Nanobody mutations at the surface of a SnoaL-like protein

Target, a SnoaL-like domain-containing protein from Gammaproteobacteria: MDIEFAKNFSEEWIAAWNCHDIEQIISHYAAELEFTSPLIVARYADPDGTIYSREKLREYFLIGLTNNPALVFKLKQLLLGVNSLTLYYQNARGGETAECFEFNQNNKVIRSVSCYSF

Starting nanobody: QVQLQESGGGLVAAGGSLRLSCAASGNTFSIKRMGWYRQAPGKERELVASINTRGTTLYADSVKGRFTISRDNAKNTVYLAMASLKPEDTAVYYCAAGEEIRLGGEAYFNADKTYWGQGTQVTVSS

Structure prediction before any mutation:
């Protein structure tokens, strides 16, 4: 994983969420992807917990922004992997999130997994 | 073992109101959260509203301001007052009851520890 890309991605992704800019957020993602979260399980009662298209992911992220108008993420660590990285951050409701991202050759997210403190 | 008994579904004109209820019986000591999911034809099942034993509620954005959830802890019964109904509210409504899980500071149903009703049809005519 290119360290300069990882740093820029982390800054841009966090800033996009903190500006509540859905178009900037979703611009990081490929048209077809896998986004898995326990919140998808809870919201849809769907044990797969996975969204497969950028179009549905945009709708899902808009719900998160609408439900949390004071949403502010505070990055705690950037962790590097193979064609991947993880952002560990404090969410607006006092909990913590680890968000793992895998990228394609065009530096778009093709797989993401969200994990939450409990 | 927990049994959920739903009532109150039916056919109603747009702008109308309905009230759903769901009573839990059996081994109910672990029930911390009750509420409803709904599934419209061709769509995914989605959370509508839930409430825990302390009265903390969670609503889908699409129903906020129109639906009100409440519960009677002594009767293990949950109620959903649905007002200003729209054709897009047409769905099978499933009662859910079970344990909670916290995810990032919010409480949700623990999907692995949730009991389900048989569903009740709500149809809103245009």
């Amino acid at each position: 994983m290119d360290i300069e890309f990882a740093k820029n991605f982390s800054e841009e992704w966090i800033a996009a969420w903190n500006c509540h800019d859905i178009e900037q957020i979703i611009s990081h993602y490929a048209a077809e992807l896998e986004f898995t979260s326990p919140l998808i399980v809870a919201r849809y009662a769907d044990p797969d917990g996975t969204i497969y298209s950028r179009e549905k992911l945009r709708e899902y992220f808009l719900i998160g922004l609408t439900n949390n108008p004071a949403l502010v993420f505070k990055l705690k660590q950037l962790l590097l992997g193979v064609n991947s990285l993880t952002l560990y951050y404090q969410n607006a409701r006092g909990g913590e999130t680890a968000e793992c991202f895998e990228f394609n050759q065009n530096n778009k997210v093709i797989r993401s997994v969200s994990c939450y403190s409990f | 073992q927990v049994q959920l008994q739903e009532s109150g579904g039916g056919l109603v004109a747009a702008g109308g109101s309905l009230r759903l209820s769901c009573a839990a019986s059996g081994n109910t000591f672990s029930i911390k959260r009750m509420g409803w999911y709904r599934q419209a034809p061709g769509k995914e099942r989605e959370l509508v509203a839930s409430i825990n034993t302390r009265g903390t509620t969670l609503y889908a954005d699409s129903v906020k301001g129109r639906f009100t959830i409440s519960r009677d802890n002594a009767k293990n019964t949950v109620y959903l007052a649905m007002a200003s109904l729209k054709p897009e509210d047409t769905a099978v409504y499933y009662c859910a009851a079970g344990e909670e899980i916290r995810l990032g500071g919010e409480a949700y149903f623990n999907a692995d520890k949730t009991y389900w009703g048989q569903g009740t049809q709500v149809t809103v005519s245009s």

The site comprises target helix residues P38, L39, V41–Y44 and N67, strand residues N91, G95, E96 and Y116, and loop residues A45, P47, R93, S117 and F118. Initially, the binder's framework lies along target A42–A45, while its CDR3 loop reaches P38, L39, A42, R93 and Y116–F118. Numbering is sequential along each chain, not by antibody convention.

All structures and binding outcomes are computed, not measured. Each variant is made from, and compared with, the best design so far, called the reference. Mutated positions belong to the binder and lie in CDR3 unless noted.

1. One would expect L103V+G104F+Y108F to bind much more weakly than the starting reference. Originally, L103 rests against target P38, L39 and Y116, G104 forms a backbone hydrogen bond with target S117, and Y108 covers target L39 and A42. The variant cannot be placed reliably, so no individual mutation can be blamed.

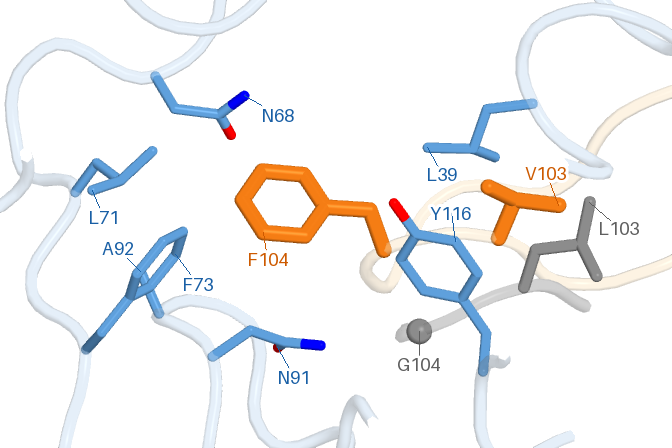
G104F and L103V overlaid on the reference pose near target L39, N91 and Y116, with old side chains gray, new ones orange and target residues blue. Only one of the repeated predictions is pictured each time, with dashes for its possible hydrogen bonds; the discussion ignores those that don't recur across predictions.

2. In R54D+G104N+A111I, the predicted interaction is strengthened. N104 keeps the backbone bond to target S117, adds hydrogen bonds to N91 and S117, and lies against R93 and Y116. Whereas A111 only grazes target V41, I111 meets both V41 and A45. Position 54, in CDR2, makes no consistent contact either way, and binder L103 loses target Y116. This comparison cannot divide the credit, and all three mutations enter the reference.

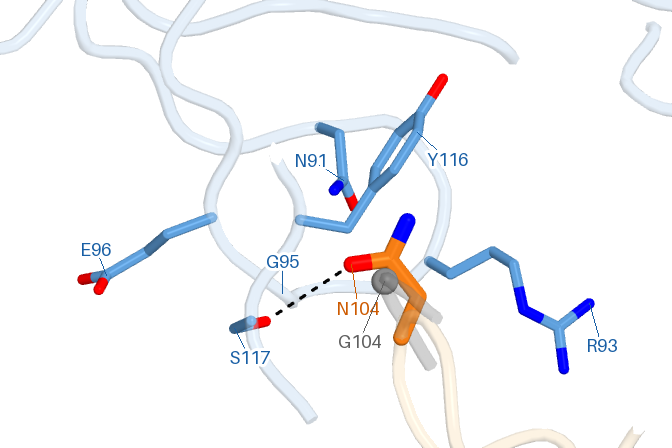
G104N among target N91, R93, Y116 and S117.

3. R102P is expected to raise affinity. Both residues lean on target F118, so the contacts do not explain the gain. A nonpolar residue may suit that aromatic ring better than a charged one. P102 is carried forward.

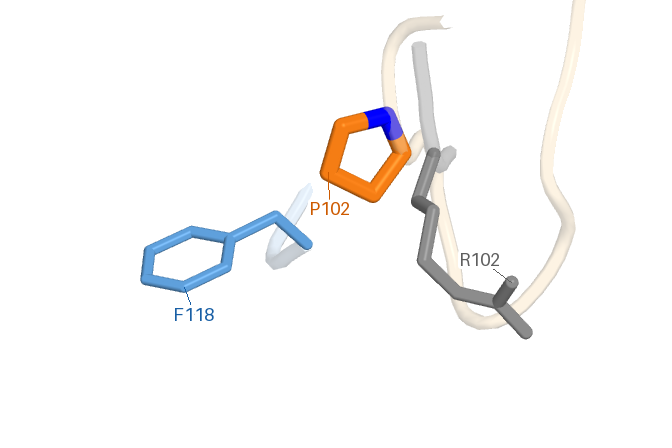
R102P beside target F118.

4. With N104S+Y108N+I111L, the predicted outcome is a large decline. The mutations shorten the side chain that bonds to target N91, replace the ring over L39 and A42 with a small amide, and reshape the residue at V41 and A45. No dependable pose emerges, leaving their separate effects unknown.

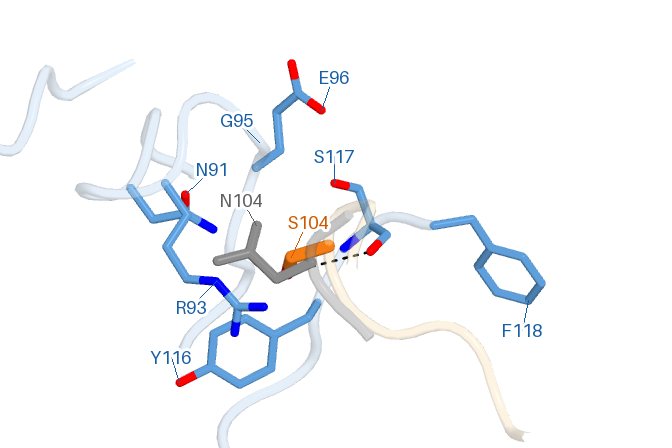
N104S near target N91, R93, Y116 and S117.

5. P102S+N104W+Y108F should bind far more weakly than the reference. S102 scarcely reaches target F118. W104 still bonds to target N91 and gains L39 and A92, but gives up Y116 and the hydrogen bonds to R93 and S117. F108 keeps target L39 and A42 and adds R43, while framework D61 no longer rests against target N67. The added nonpolar contact apparently does not offset these losses.

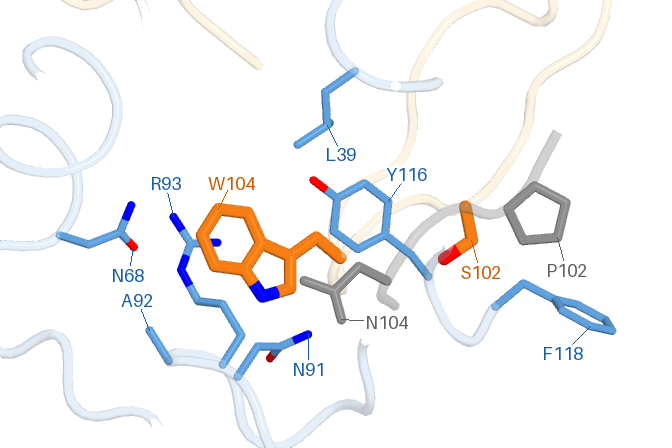
N104W and P102S with target L39, N91, R93 and F118.

6. P102M preserves the modelled interaction at about the same strength. Methionine lies against target F118 as proline does. Because it is flexible, the result suggests that nonpolar character matters more here than proline's rigidity. The reference keeps P102.

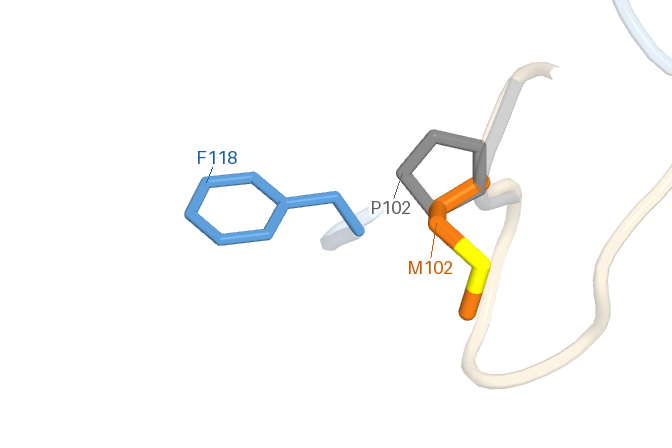
P102M beside target F118.

7. P102L+Y108R+I111Y is expected to lower affinity sharply. The replaced residues contact target F118, L39 and A42, and V41 and A45, respectively, and the variant has no trustworthy pose. A charge over the nonpolar L39 patch or crowding at 111 could be responsible, but neither is tested alone.

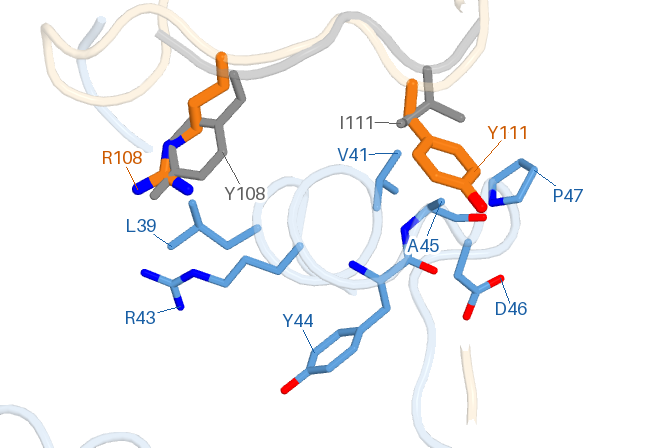
Y108R and I111Y overlaid on the reference pose near target L39, V41, R43 and A45.

8. For the reversion N104G, the computed outcome is a large decline. Glycine retains only the backbone bond to target S117, losing the links to N91, R93 and Y116. Binder L103 regains target Y116, but framework D61 loses its hydrogen bond to target N67. This single mutation isolates the asparagine's value and suggests that it contributed to the gain in variant 2.

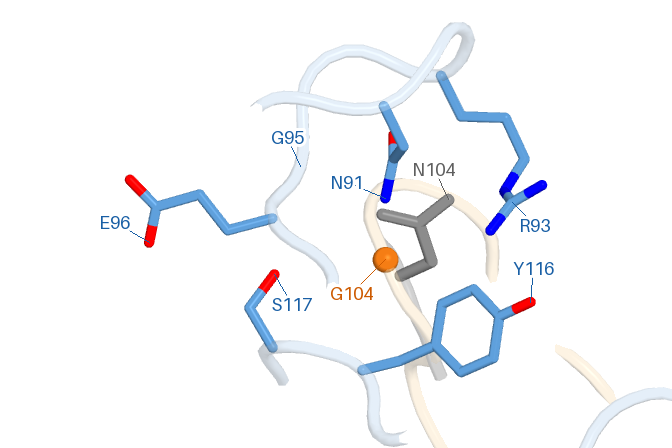
N104G among target N91, R93, Y116 and S117.

9. One would expect E106F+Y108F+N110G to bind much less tightly. F106 still touches target R93 but cannot form the glutamate's salt bridge. F108 keeps target L39 and A42, and position 110 has no stable contact before or after. Binder E46, P102 and L103 also lose target Y44, F118 and L39, respectively. The missing charge pair is a plausible cause, though not isolated here.

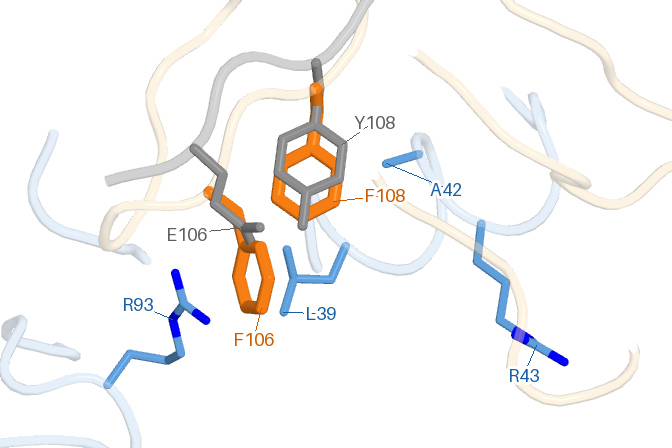
Y108F and E106F with target L39, A42, R43 and R93.

10. In Y108I, the predicted interaction is weakened. Tyrosine spans target L39 and A42, whereas isoleucine merely brushes A42. Neighboring contacts shift: binder E44 replaces E46 against target Y44, L47 loses side-chain contact with target R43, and L103 gains target Y116. Hydrophobicity alone seems insufficient without the ring's reach.

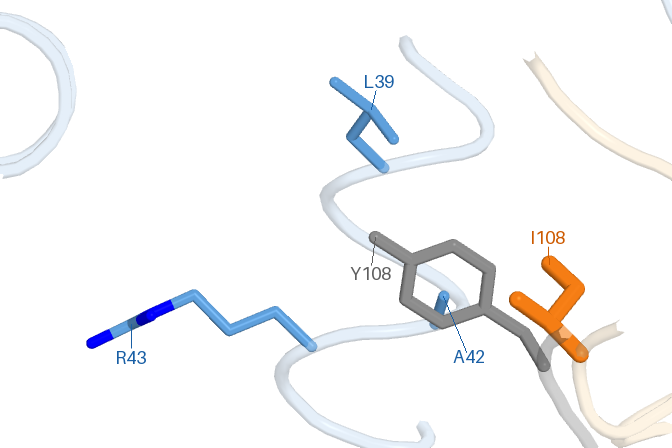
Y108I near target L39, A42 and R43.

11. E106R is expected to reduce affinity greatly. Arginine remains against target R93, but a salt bridge becomes a close approach of two positive charges, and binder E46 loses target Y44. Together with variant 9, this points to a preference for negative charge at 106.

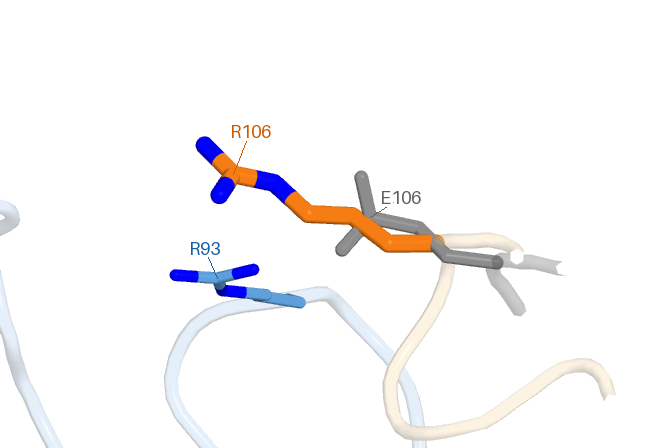
E106R beside target R93.

12. G105W brings a steep predicted decline. Glycine sits just at the edge of contact with target R93, S117 and F118, and the tryptophan variant yields no reliable placement. The loop may lack room for an indole, or may need a backbone shape that glycine permits.

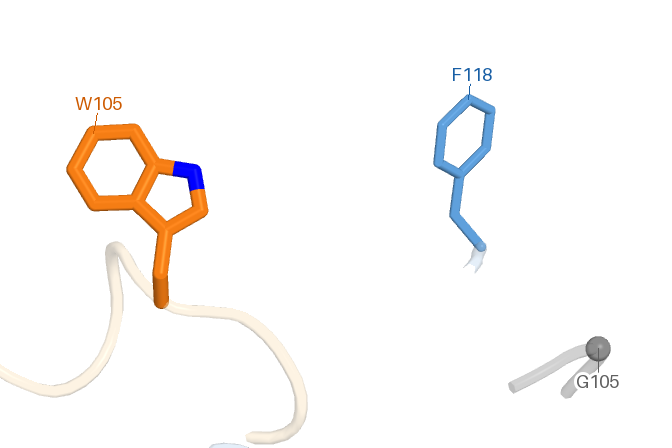
G105W overlaid on the reference pose near target F118.

13. L103I should bind more tightly than the reference. Isoleucine keeps leucine's contacts with target P38 and L39 and also reaches Y116. The two residues are the same size, so branching nearer the backbone probably gives a better fit. I103 is carried forward.

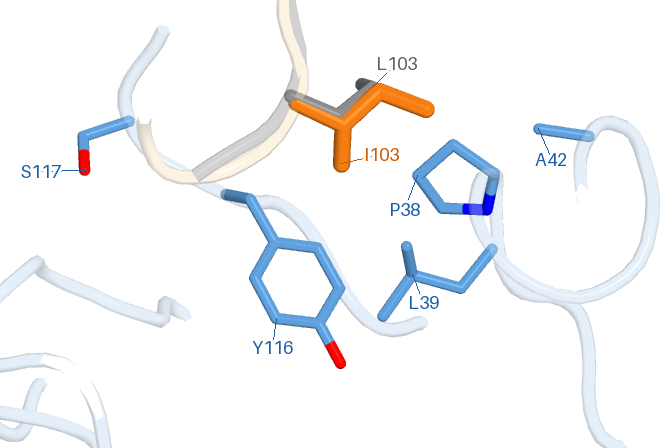
L103I among target P38, L39 and Y116.

14. In N104L, the modelled interaction is weakened. Leucine lies against target N91, G95 and Y116 and keeps the backbone bond to S117, but loses the hydrogen bonds to N91 and R93. Binder E106 also sits less closely against target R93. Since leucine resembles asparagine in shape, the polar amide appears to be what matters.

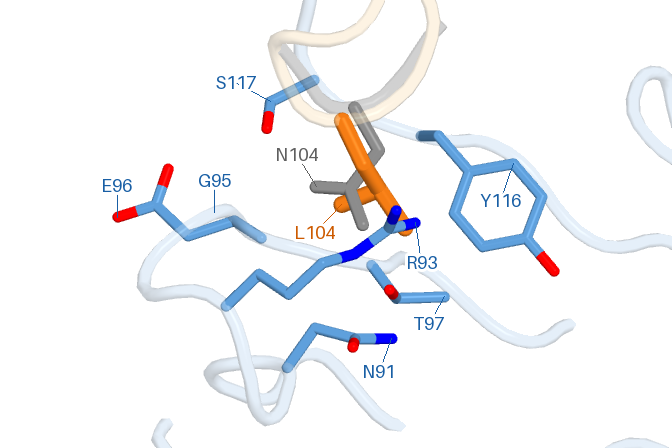
N104L among target N91, R93, G95 and Y116.

15. I111P is expected to lower affinity. Proline keeps target V41 but loses A45. It probably covers too little of this nonpolar patch, and may also constrain the loop.

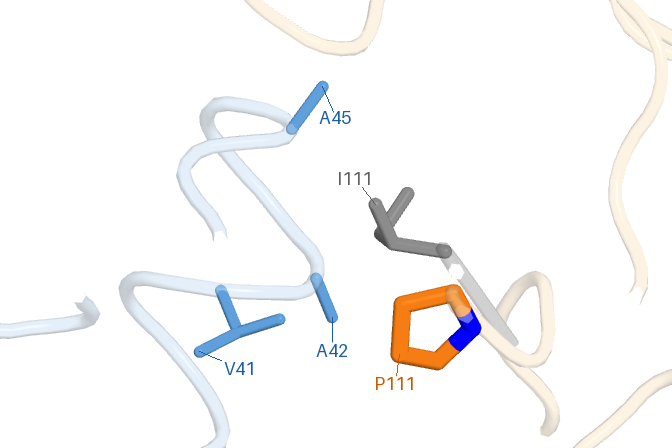
I111P near target V41, A42 and A45.

16. With P102F+I103S+N104W, the predicted outcome is a large decline. The mutations enlarge the partner of target F118, put a small polar residue where isoleucine met P38, L39 and Y116, and remove the amide at N91. The pose is too uncertain to reveal new contacts or assign a cause.

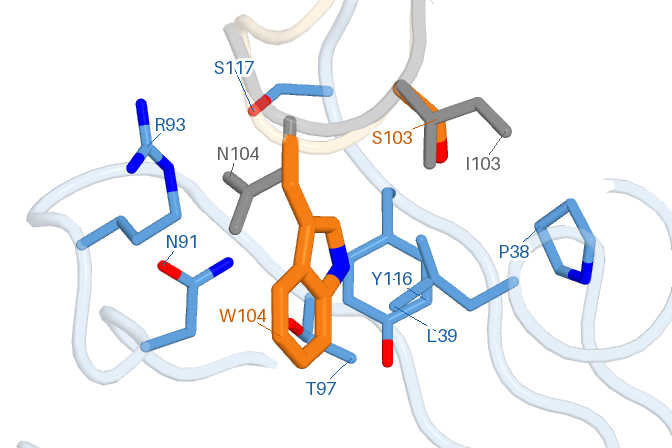
N104W and I103S overlaid on the reference pose near target P38, L39, N91 and Y116.

The best design overall is variant 13, carrying R54D+R102P+L103I+G104N+A111I. It is predicted to bind far better than the start, with a confidently modelled interface.

Final nanobody: QVQLQESGGGLVAAGGSLRLSCAASGNTFSIKRMGWYRQAPGKERELVASINTDGTTLYADSVKGRFTISRDNAKNTVYLAMASLKPEDTAVYYCAAGEEIPINGEAYFNIDKTYWGQGTQVTVSS

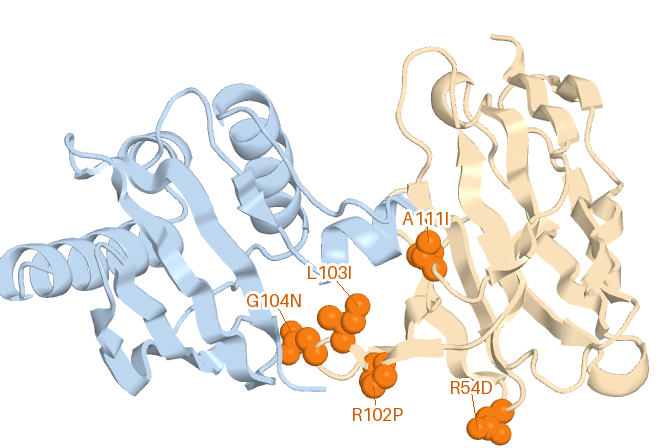
The final complex, with the target pale blue, the binder pale orange and side chains that differ from the start as orange spheres.

The predictions favor a CDR3 that combines well-fitted nonpolar side chains with specific polar partners. Binder position 102 suits proline or methionine against target F118, and 103 suits isoleucine against P38, L39 and Y116. Tyrosine at 108 covers target L39 and A42, and isoleucine at 111 spans V41 and A45. On the polar side, asparagine at 104 links target N91, R93 and S117, while glutamate at 106 pairs with R93. Binder framework residues Y37, E46, L47 and W116 support this along target A42–A45, as does D61 at target N67, although none is varied. The benefit of binder D54 remains unresolved.

The predictions disfavor losing the amide at 104, tryptophan at 105, positive charge at 106, and smaller side chains that leave the patches at 108 and 111 partly uncovered. Phenylalanine at 108 appears only in combinations predicted to bind poorly, so its own effect is unknown.